A protein surface that mixes greasy side chains with polar groups sets a binder two chemical tasks at once. The binder must cover the hydrocarbon closely enough to exclude water, and it must offer partners to the polar atoms it buries along the way. Our example is a bacterial methylated-DNA--protein-cysteine methyltransferase, a DNA repair protein, and the binder is a 63-residue minibinder.

Target sequence: MDAAALDDAVRRHFAIAAAHPDGLSLGILDSPLGPLLAATDHAAVVLLEFAEPARLDRQLQRLRLHFPMAASLRDSPLLGQLKRELQQYFDGTRTRFDVPLSFPGTPFQRRVWQQLLTIPYGETRAYEDLAAELGAVSAARAVGTANGSNRLAILIPCHRVVNKNGSLGGYGGGLWRKQHLLTLESAQRSLL

Starting binder: MTEEEFKKILRKLRKKFSEPEFKELMAKFGVEDFNYEKAEKAYKEGGLAYMITALIARKYLKQ

This is the structural model for those sequences.
């Protein structure tokens, strides 16, 4: 996906402004697993999702629901930091992210996402185990739904949650990406 | 990393691992039928081949 395609899509969903303290900065970040749509406000990363041309409009529409402000396509310090940290992650030199995150949601969604943030690099958890940690084994389906609602791919490590039997379950960026992320992290742990 | 940096690490890997050694090492981490010619394309092609090559460079080349 190129900058012109992003610009066209952003203009369909957002008012465009010069970089402004109260607006979003949006961009496409390259990765070995394909382009990532990223957005920041002045304080934090608010979106990181694998960008697919067919899904771009829906991704932007959903972003606008939570962040209904003007957008800029100019670089920002936080997008620059995110780009560097992601490059380091994919190169195998970074296992923790320093970039600040903002993930509004229901109280339950936020509890799930906070729990995901505790899963160490190179480790996995079962959906059932996360549900038990949140106080109810019977909540495993609801945990899976909240896991799938994560807007901060990689940064909130929803890819680290798998079925008890080891099968992948779901992933918004596609199961092949989930497998590759897990393989990268496992290989890094094995080599280092 | 930049493409120039990646080319530099491939030159260093070629000095450290023969073709058969590199192929076997990459296969250990799920990248089958690999070689240095394919590795030269991995920066632009991405995927597991790029990521594992970068990791191996991290492990075995002095920084």
């Amino acid at each position: 996906m190129d900058a012109a395609a992003l610009d066209d899509a952003v203009r369909r969903h957002f008012a465009i402004a010069a970089a402004h303290p109260d607006g979003l900065s949006l961009g496409i970040l390259d990765s070995p697993l394909g382009p990532l749509l990223a957005a920041t406000d002045h304080a934090a990363v608010v979106l990181l999702e694998f960008a697919e041309p067919a899904r771009l409009d829906r991704q932007l529409q959903r972003l606008r629901l939570h962040f209904p402000m003007a957008a800029s396509l100019r670089d920002s310090p936080l997008l620059g930091q995110l780009k560097r940290e992601l490059q380091q992650y994919f190169d195998g030199t970074r296992t923790r992210f320093d970039v600040p995150l903002s993930f509004p949601g229901t109280p339950f969604q936020r509890r799930v996402w906070q729990q995901l943030l505790t899963i160490p690099y190179g480790e996995t958890r079962a959906y059932e185990d996360l549900a038990a940690e949140l106080g109810a084994v019977s909540a495993a389906r609801a945990v899976g739904t909240a896991n799938g609602s994560n807007r901060l791919a990689i940064l909130i490590p929803c890819h680290r949650v798998v079925n008890k039997n080891g099968s992948l379950g779901g992933y918004g960026g596609g199961l092949w990406r989930k497998q590759h992320l897990l393989t990268l992290e496992s290989a890094q742990r094995s080599l280092l | 990393m930049t493409e120039e940096e990646f080319k530099k690490i491939l030159r260093k890997l070629r000095k450290k691992f023969s073709e058969p050694e590199f192929k076997e090492l990459m296969a250990k981490f799920g990248v089958e039928d690999f070689n240095y010619e394919k590795a030269e394309k991995a920066y632009k092609e991405g995927g597991l081949a790029y990521m594992i090559t970068a990791l191996i460079a991290r492990k075995y080349l002095k920084q």

All structures and effects described here come from computation, and none has been measured in an experiment.

In the starting model, the binder's fourth helix lies across a site built from target helices and loops. Binder residues Leu48, Tyr50, Met51, Leu55, Arg58 and Lys59 make contact from this helix, joined by Phe29 from the second helix. The binder's Met1 hydrogen-bonds through its backbone to target Asp91, and its Gly47 makes a backbone-to-backbone hydrogen bond with target Pro32. Each step mutates the binder and compares the result with the baseline, the best design so far.

We begin with leucine 48 to methionine, arginine 58 to glutamine and tyrosine 60 to valine. Leu48 rests on target His180 and Thr183, Arg58 lies against target Thr93, and Tyr60 only grazes target Leu191. The predicted interaction loses a great deal of strength against the baseline. The variant cannot be placed on the target with confidence, and with these mutations made together, we cannot say which is responsible.

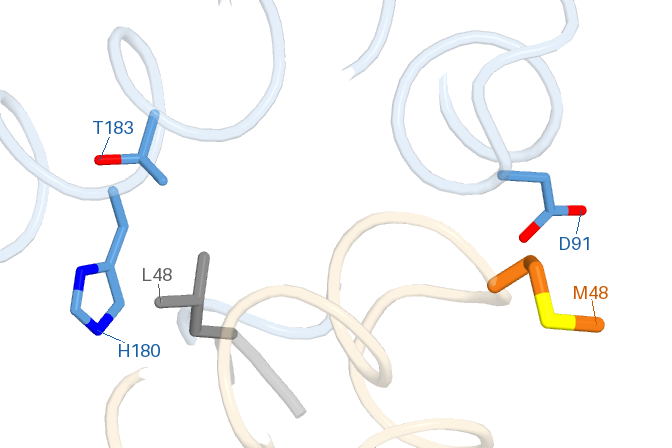
Leucine 48 to methionine, laid onto the earlier design's pose near target Asp91, His180 and Thr183, with the old side chain gray, the new one orange and target residues blue. Throughout, dashed lines are the polar contacts of just the one model drawn; only those that persist from model to model count as bonds in the text.

Next comes leucine 48 to lysine alone, at the same contact with target His180 and Thr183. Swap it in and the design is predicted to end up a far weaker binder. No reliable pose emerges. Leucine probably supplies a compact nonpolar cover for this patch, which a flexible, charged lysine reproduces poorly.

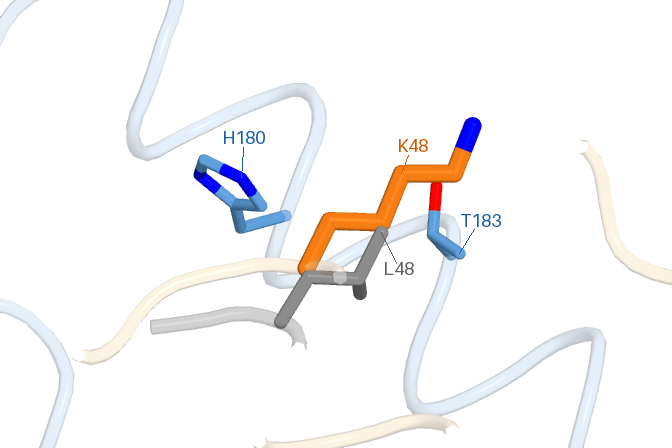
Leucine 48 to lysine, with target His180 and Thr183.

Now take asparagine 35 to threonine and alanine 54 to valine. Asn35 sits in a loop with no lasting target contact, while Ala54, in the fourth helix, just brushes target Asp91. In the model, the pair seems to help binding, and it becomes the baseline. Val54 now packs against Asp91, and binder Arg58 gains a hydrogen bond to that residue's backbone, although binder Leu55 loses contact with target Gly92. Valine's extra methyl groups plausibly fill spare room, but a contribution from Thr35, still without steady contact, cannot be excluded.

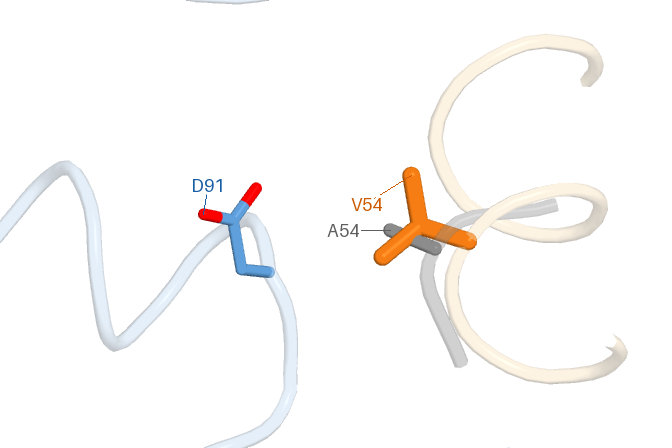
Alanine 54 to valine, with target Asp91.

The following step combines tyrosine 50 to tryptophan with arginine 58 to tyrosine. Tyr50 packs on target Pro32 and hydrogen-bonds to Asp91. In this baseline, Arg58 binds target Asp91 through both a salt bridge and the backbone hydrogen bond, and leans on Thr93 and Leu192. The computed interaction is much weaker than the baseline's, with no dependable pose. Losing the tyrosine hydroxyl at 50 and the positive charge at 58 may leave the aspartate short of partners.

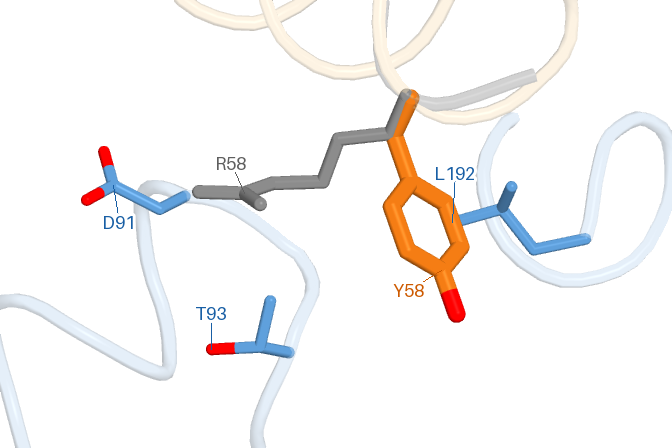
Arginine 58 to tyrosine, laid onto the earlier design's pose, with target Asp91, Thr93 and Leu192.

Consider isoleucine 9 to alanine, in the first helix, where the isoleucine has no steady contact with the target. With this swap the design is expected to be a stronger binder, and we carry it forward. Ala9 makes no steady contact either, so the contacts do not explain the gain. Alanine favors helices, and an effect on the binder's own fold is one possibility.

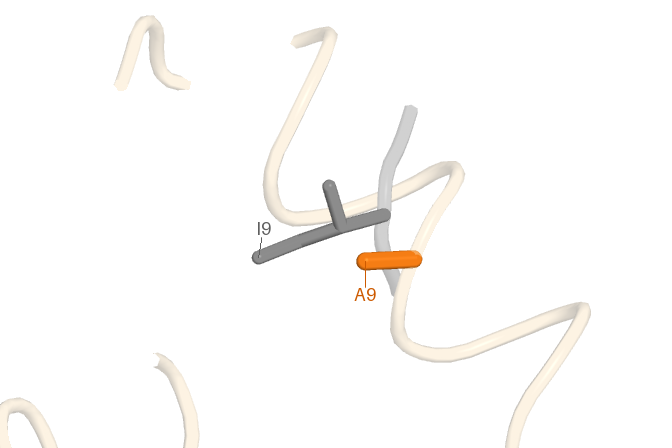
Isoleucine 9 to alanine, with no target residue near enough to draw.

We turn to tyrosine 50 to lysine and isoleucine 52 to tryptophan. Tyr50 lies on target Pro32, and Ile52 is at the fringe of target Ala187. This combination seems to hurt predicted binding badly, and the model finds no convincing pose. Aromatic rings stack well on proline, so lysine may be a poor substitute, or the bulky tryptophan may crowd its neighbors.

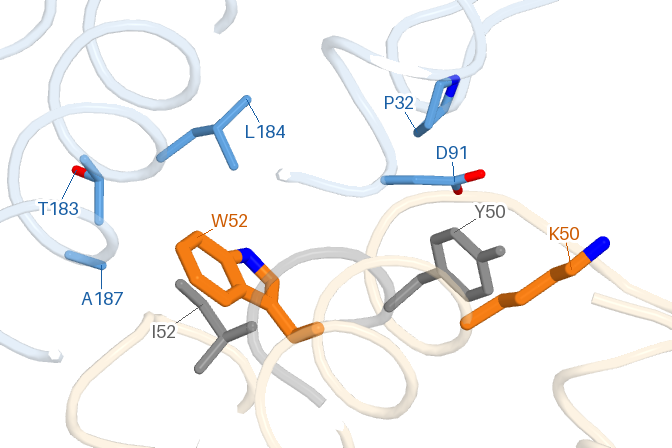
Isoleucine 52 to tryptophan and tyrosine 50 to lysine, with target Pro32, Asp91, Thr183, Leu184 and Ala187.

Next are methionine 51 to asparagine and leucine 55 to valine. Met51 reaches among target Pro32, Leu33, Phe90 and Leu184, while Leu55, one helical turn along, covers Leu184, Ala187 and Gln188. The modelled interaction falls far below the baseline in strength, and its geometry becomes uncertain. Both replacements are shorter, and asparagine brings a polar amide into oily surroundings, so poorer hydrophobic packing is a reasonable inference.

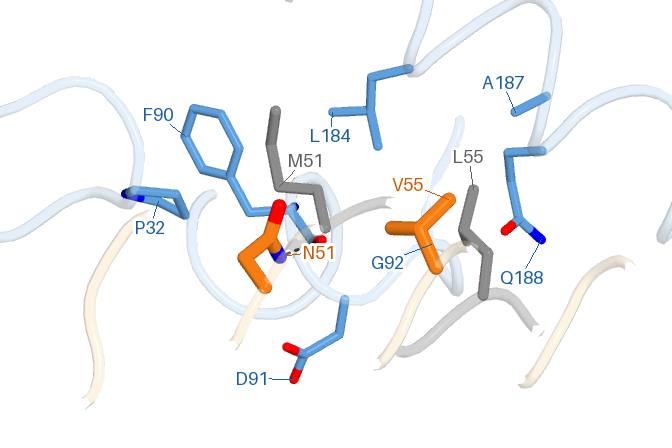
Methionine 51 to asparagine and leucine 55 to valine, with target Pro32, Phe90, Asp91, Gly92, Leu184, Ala187 and Gln188.

Now pair arginine 58 to tryptophan with lysine 59 to tyrosine. Arg58 engages target Asp91, Thr93 and Leu192, and Lys59 packs on target Leu191 and hydrogen-bonds to its backbone. Put in both aromatics and the predicted result is a much weaker binder. There is no trustworthy pose to inspect. Tryptophan cannot form the salt bridge, which may matter, though the tyrosine could also be at fault.

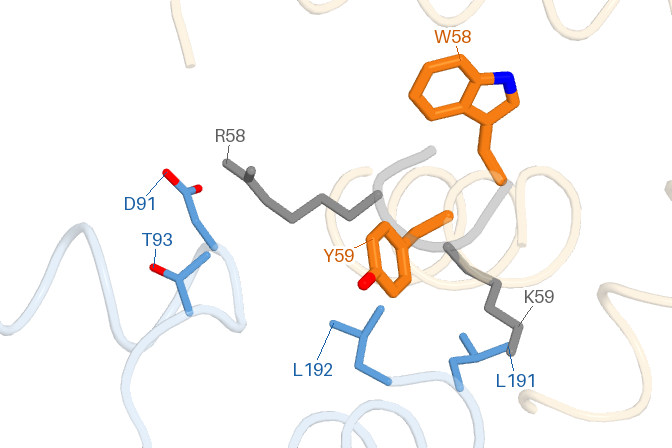
Arginine 58 to tryptophan and lysine 59 to tyrosine, laid onto the earlier design's pose, with target Asp91, Thr93, Leu191 and Leu192.

Another step joins methionine 51 to phenylalanine with arginine 58 to asparagine, changing the residue beside target Phe90 and Leu184 and the one paired with Asp91. By prediction, these seem to hurt binding severely, and no pose is well supported. A rigid ring may not fit where methionine bends, and asparagine has neither arginine's reach nor its charge. Either could account for the loss.

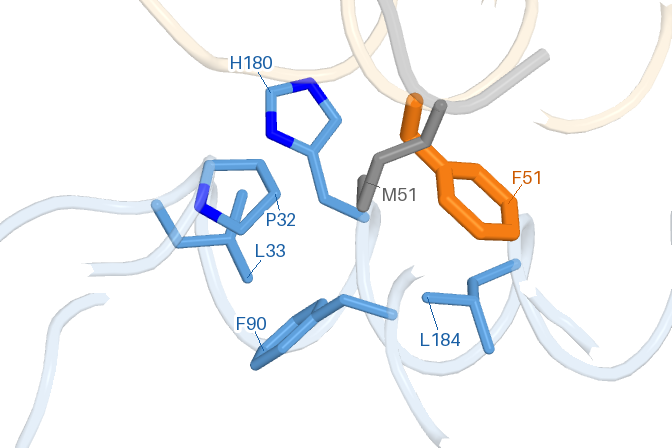
Methionine 51 to phenylalanine, with target Pro32, Leu33, Phe90, His180 and Leu184.

Then come glutamate 24 to alanine, glutamate 32 to lysine and lysine 62 to glycine. Glu24 is in the second helix and the others are in loops, and none holds a steady target contact. The predicted interaction keeps roughly the strength of the baseline, which we retain. The new residues also stay clear of the target, although binder Met51 picks up contact with target His180. These positions appear fairly tolerant, even of changes in charge.

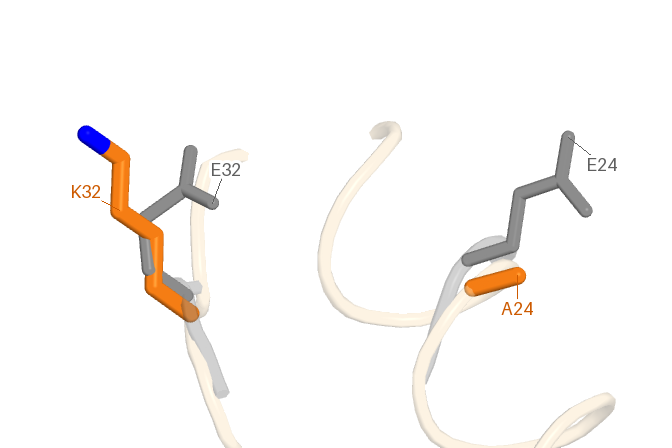
Glutamate 24 to alanine and glutamate 32 to lysine, with no target residue close enough to draw.

Take methionine 51 to isoleucine by itself, in the pocket lined by target Pro32, Leu33, Phe90 and Leu184. With it, the design is expected to end up a far weaker binder. The model no longer settles on a pose. Since both side chains are hydrophobic and similar in size, shape is the likely issue: isoleucine branches next to the backbone, whereas methionine is long, slender and flexible. That reading also fits the asparagine and phenylalanine variants.

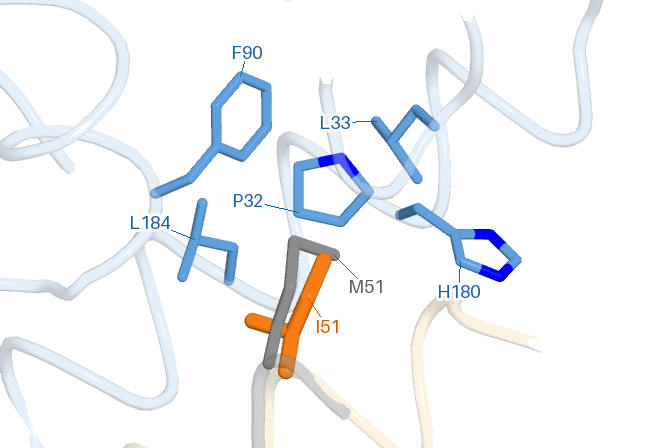
Methionine 51 to isoleucine, with target Pro32, Leu33, Phe90, His180 and Leu184.

We move to leucine 25 to lysine, glutamate 32 to lysine and lysine 59 to serine. Leu25 and Glu32 have no steady target contact, while Lys59 touches target Leu191 and bonds to its backbone. The set seems to help modelled binding and becomes the baseline. Ser59 preserves both interactions with Leu191, so lysine's length and charge are evidently unnecessary there. Neither new lysine makes steady contact, and the contacts do not reveal which mutation brings the gain.

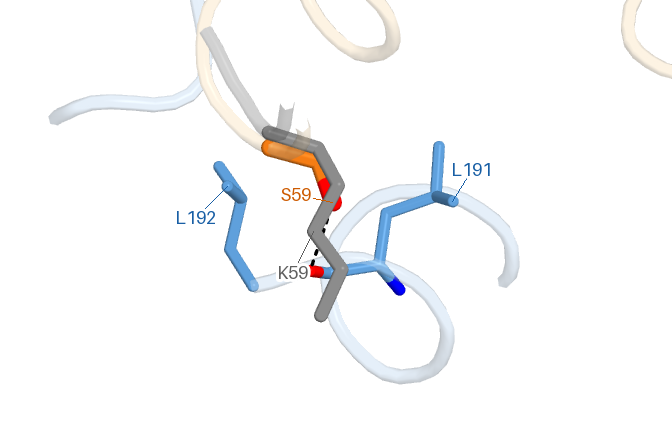
Lysine 59 to serine, with target Leu191 and Leu192.

Now combine methionine 51 to tyrosine, arginine 58 to tryptophan and lysine 62 to aspartate. Met51 occupies the hydrophobic pocket, Arg58 pairs with target Asp91, and Lys62 has no regular contact. The computed interaction loses much of its strength against the baseline and has no credible pose. Crowding of the pocket and loss of the salt bridge are plausible causes that this step cannot separate.

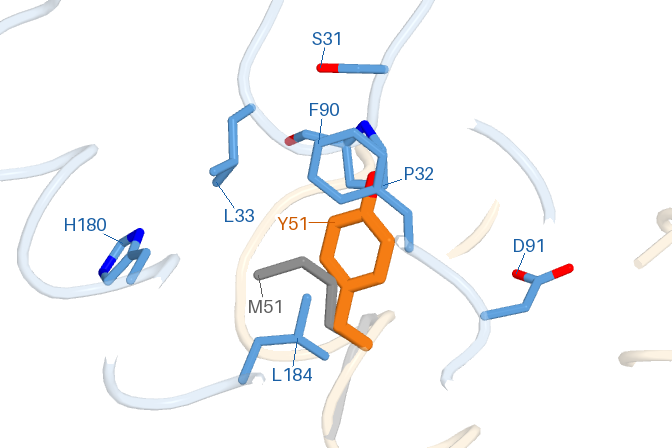
Methionine 51 to tyrosine, laid onto the earlier design's pose, with target Ser31, Pro32, Leu33, Phe90, Asp91, His180 and Leu184.

On the second helix, we make lysine 28 to arginine and phenylalanine 29 to asparagine. Lys28 skims target Ser190, and Phe29 spreads over Ala187, Ser190 and Leu191. Swap these in and the prediction is a much weaker binder, whose position on the target is unresolved. Trading a broad ring for a small amide is the more drastic change and the likelier cause, though it is not isolated here.

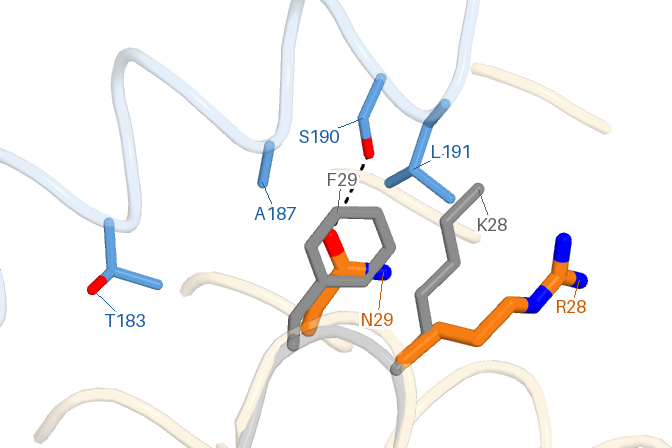
Phenylalanine 29 to asparagine and lysine 28 to arginine, with target Thr183, Ala187, Ser190 and Leu191.

Consider also phenylalanine 29 to valine alone, over that same patch of target Ala187, Ser190 and Leu191. It seems to hurt predicted binding greatly. Val29 still touches Ala187 and Leu191 but misses Ser190, and binder Arg58 loses its packing on target Leu192. Together with the asparagine variant, this suggests that the position needs a large nonpolar surface.

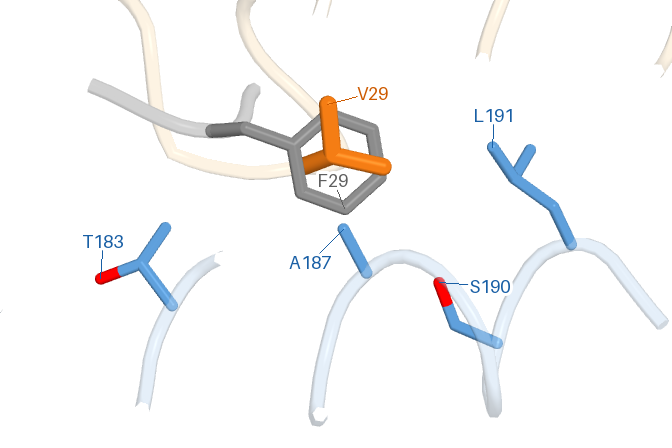
Phenylalanine 29 to valine, with target Thr183, Ala187, Ser190 and Leu191.

The best design overall therefore carries isoleucine 9 to alanine, leucine 25 to lysine, glutamate 32 to lysine, asparagine 35 to threonine, alanine 54 to valine and lysine 59 to serine. It is predicted to bind far better than the start, through a confidently modelled interface in which binder Ile56 also packs on target Leu191.

Final binder: MTEEEFKKALRKLRKKFSEPEFKEKMAKFGVKDFTYEKAEKAYKEGGLAYMITVLIARSYLKQ

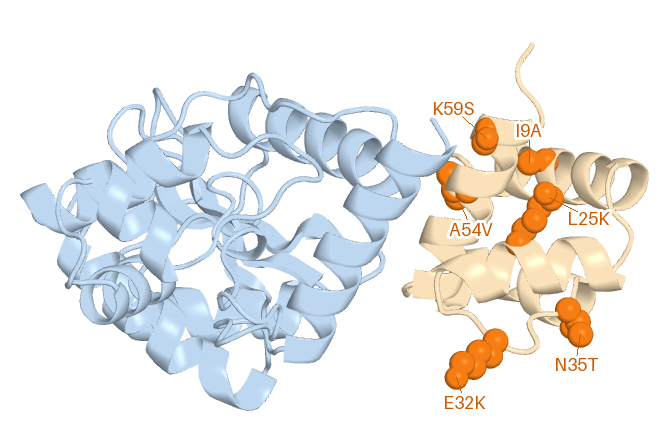
The whole final complex, with the target pale blue, the binder pale orange and the side chains that differ from the start as orange spheres.

What does this target want? The predictions favor a slender methionine at binder position 51 among target Pro32, Leu33, Phe90 and Leu184, a leucine at 48 against His180 and Thr183, and a broad phenylalanine at 29 over Ala187, Ser190 and Leu191. Single mutations support these choices, and they warn against early branching at 51, a charged lysine at 48 and a small side chain at 29.

On evidence from combined mutations, the predictions also favor keeping binder Leu55 over target Leu184 and Ala187, Tyr50 on Pro32, and Arg58 paired with Asp91. They accept valine at 54 beside that aspartate and a small hydrogen-bonding serine at 59 against Leu191. Every variant that adds a new aromatic side chain to the fourth helix fares poorly, so the models favor preserving the close fit of that helix and exploring its margins and the positions away from the interface.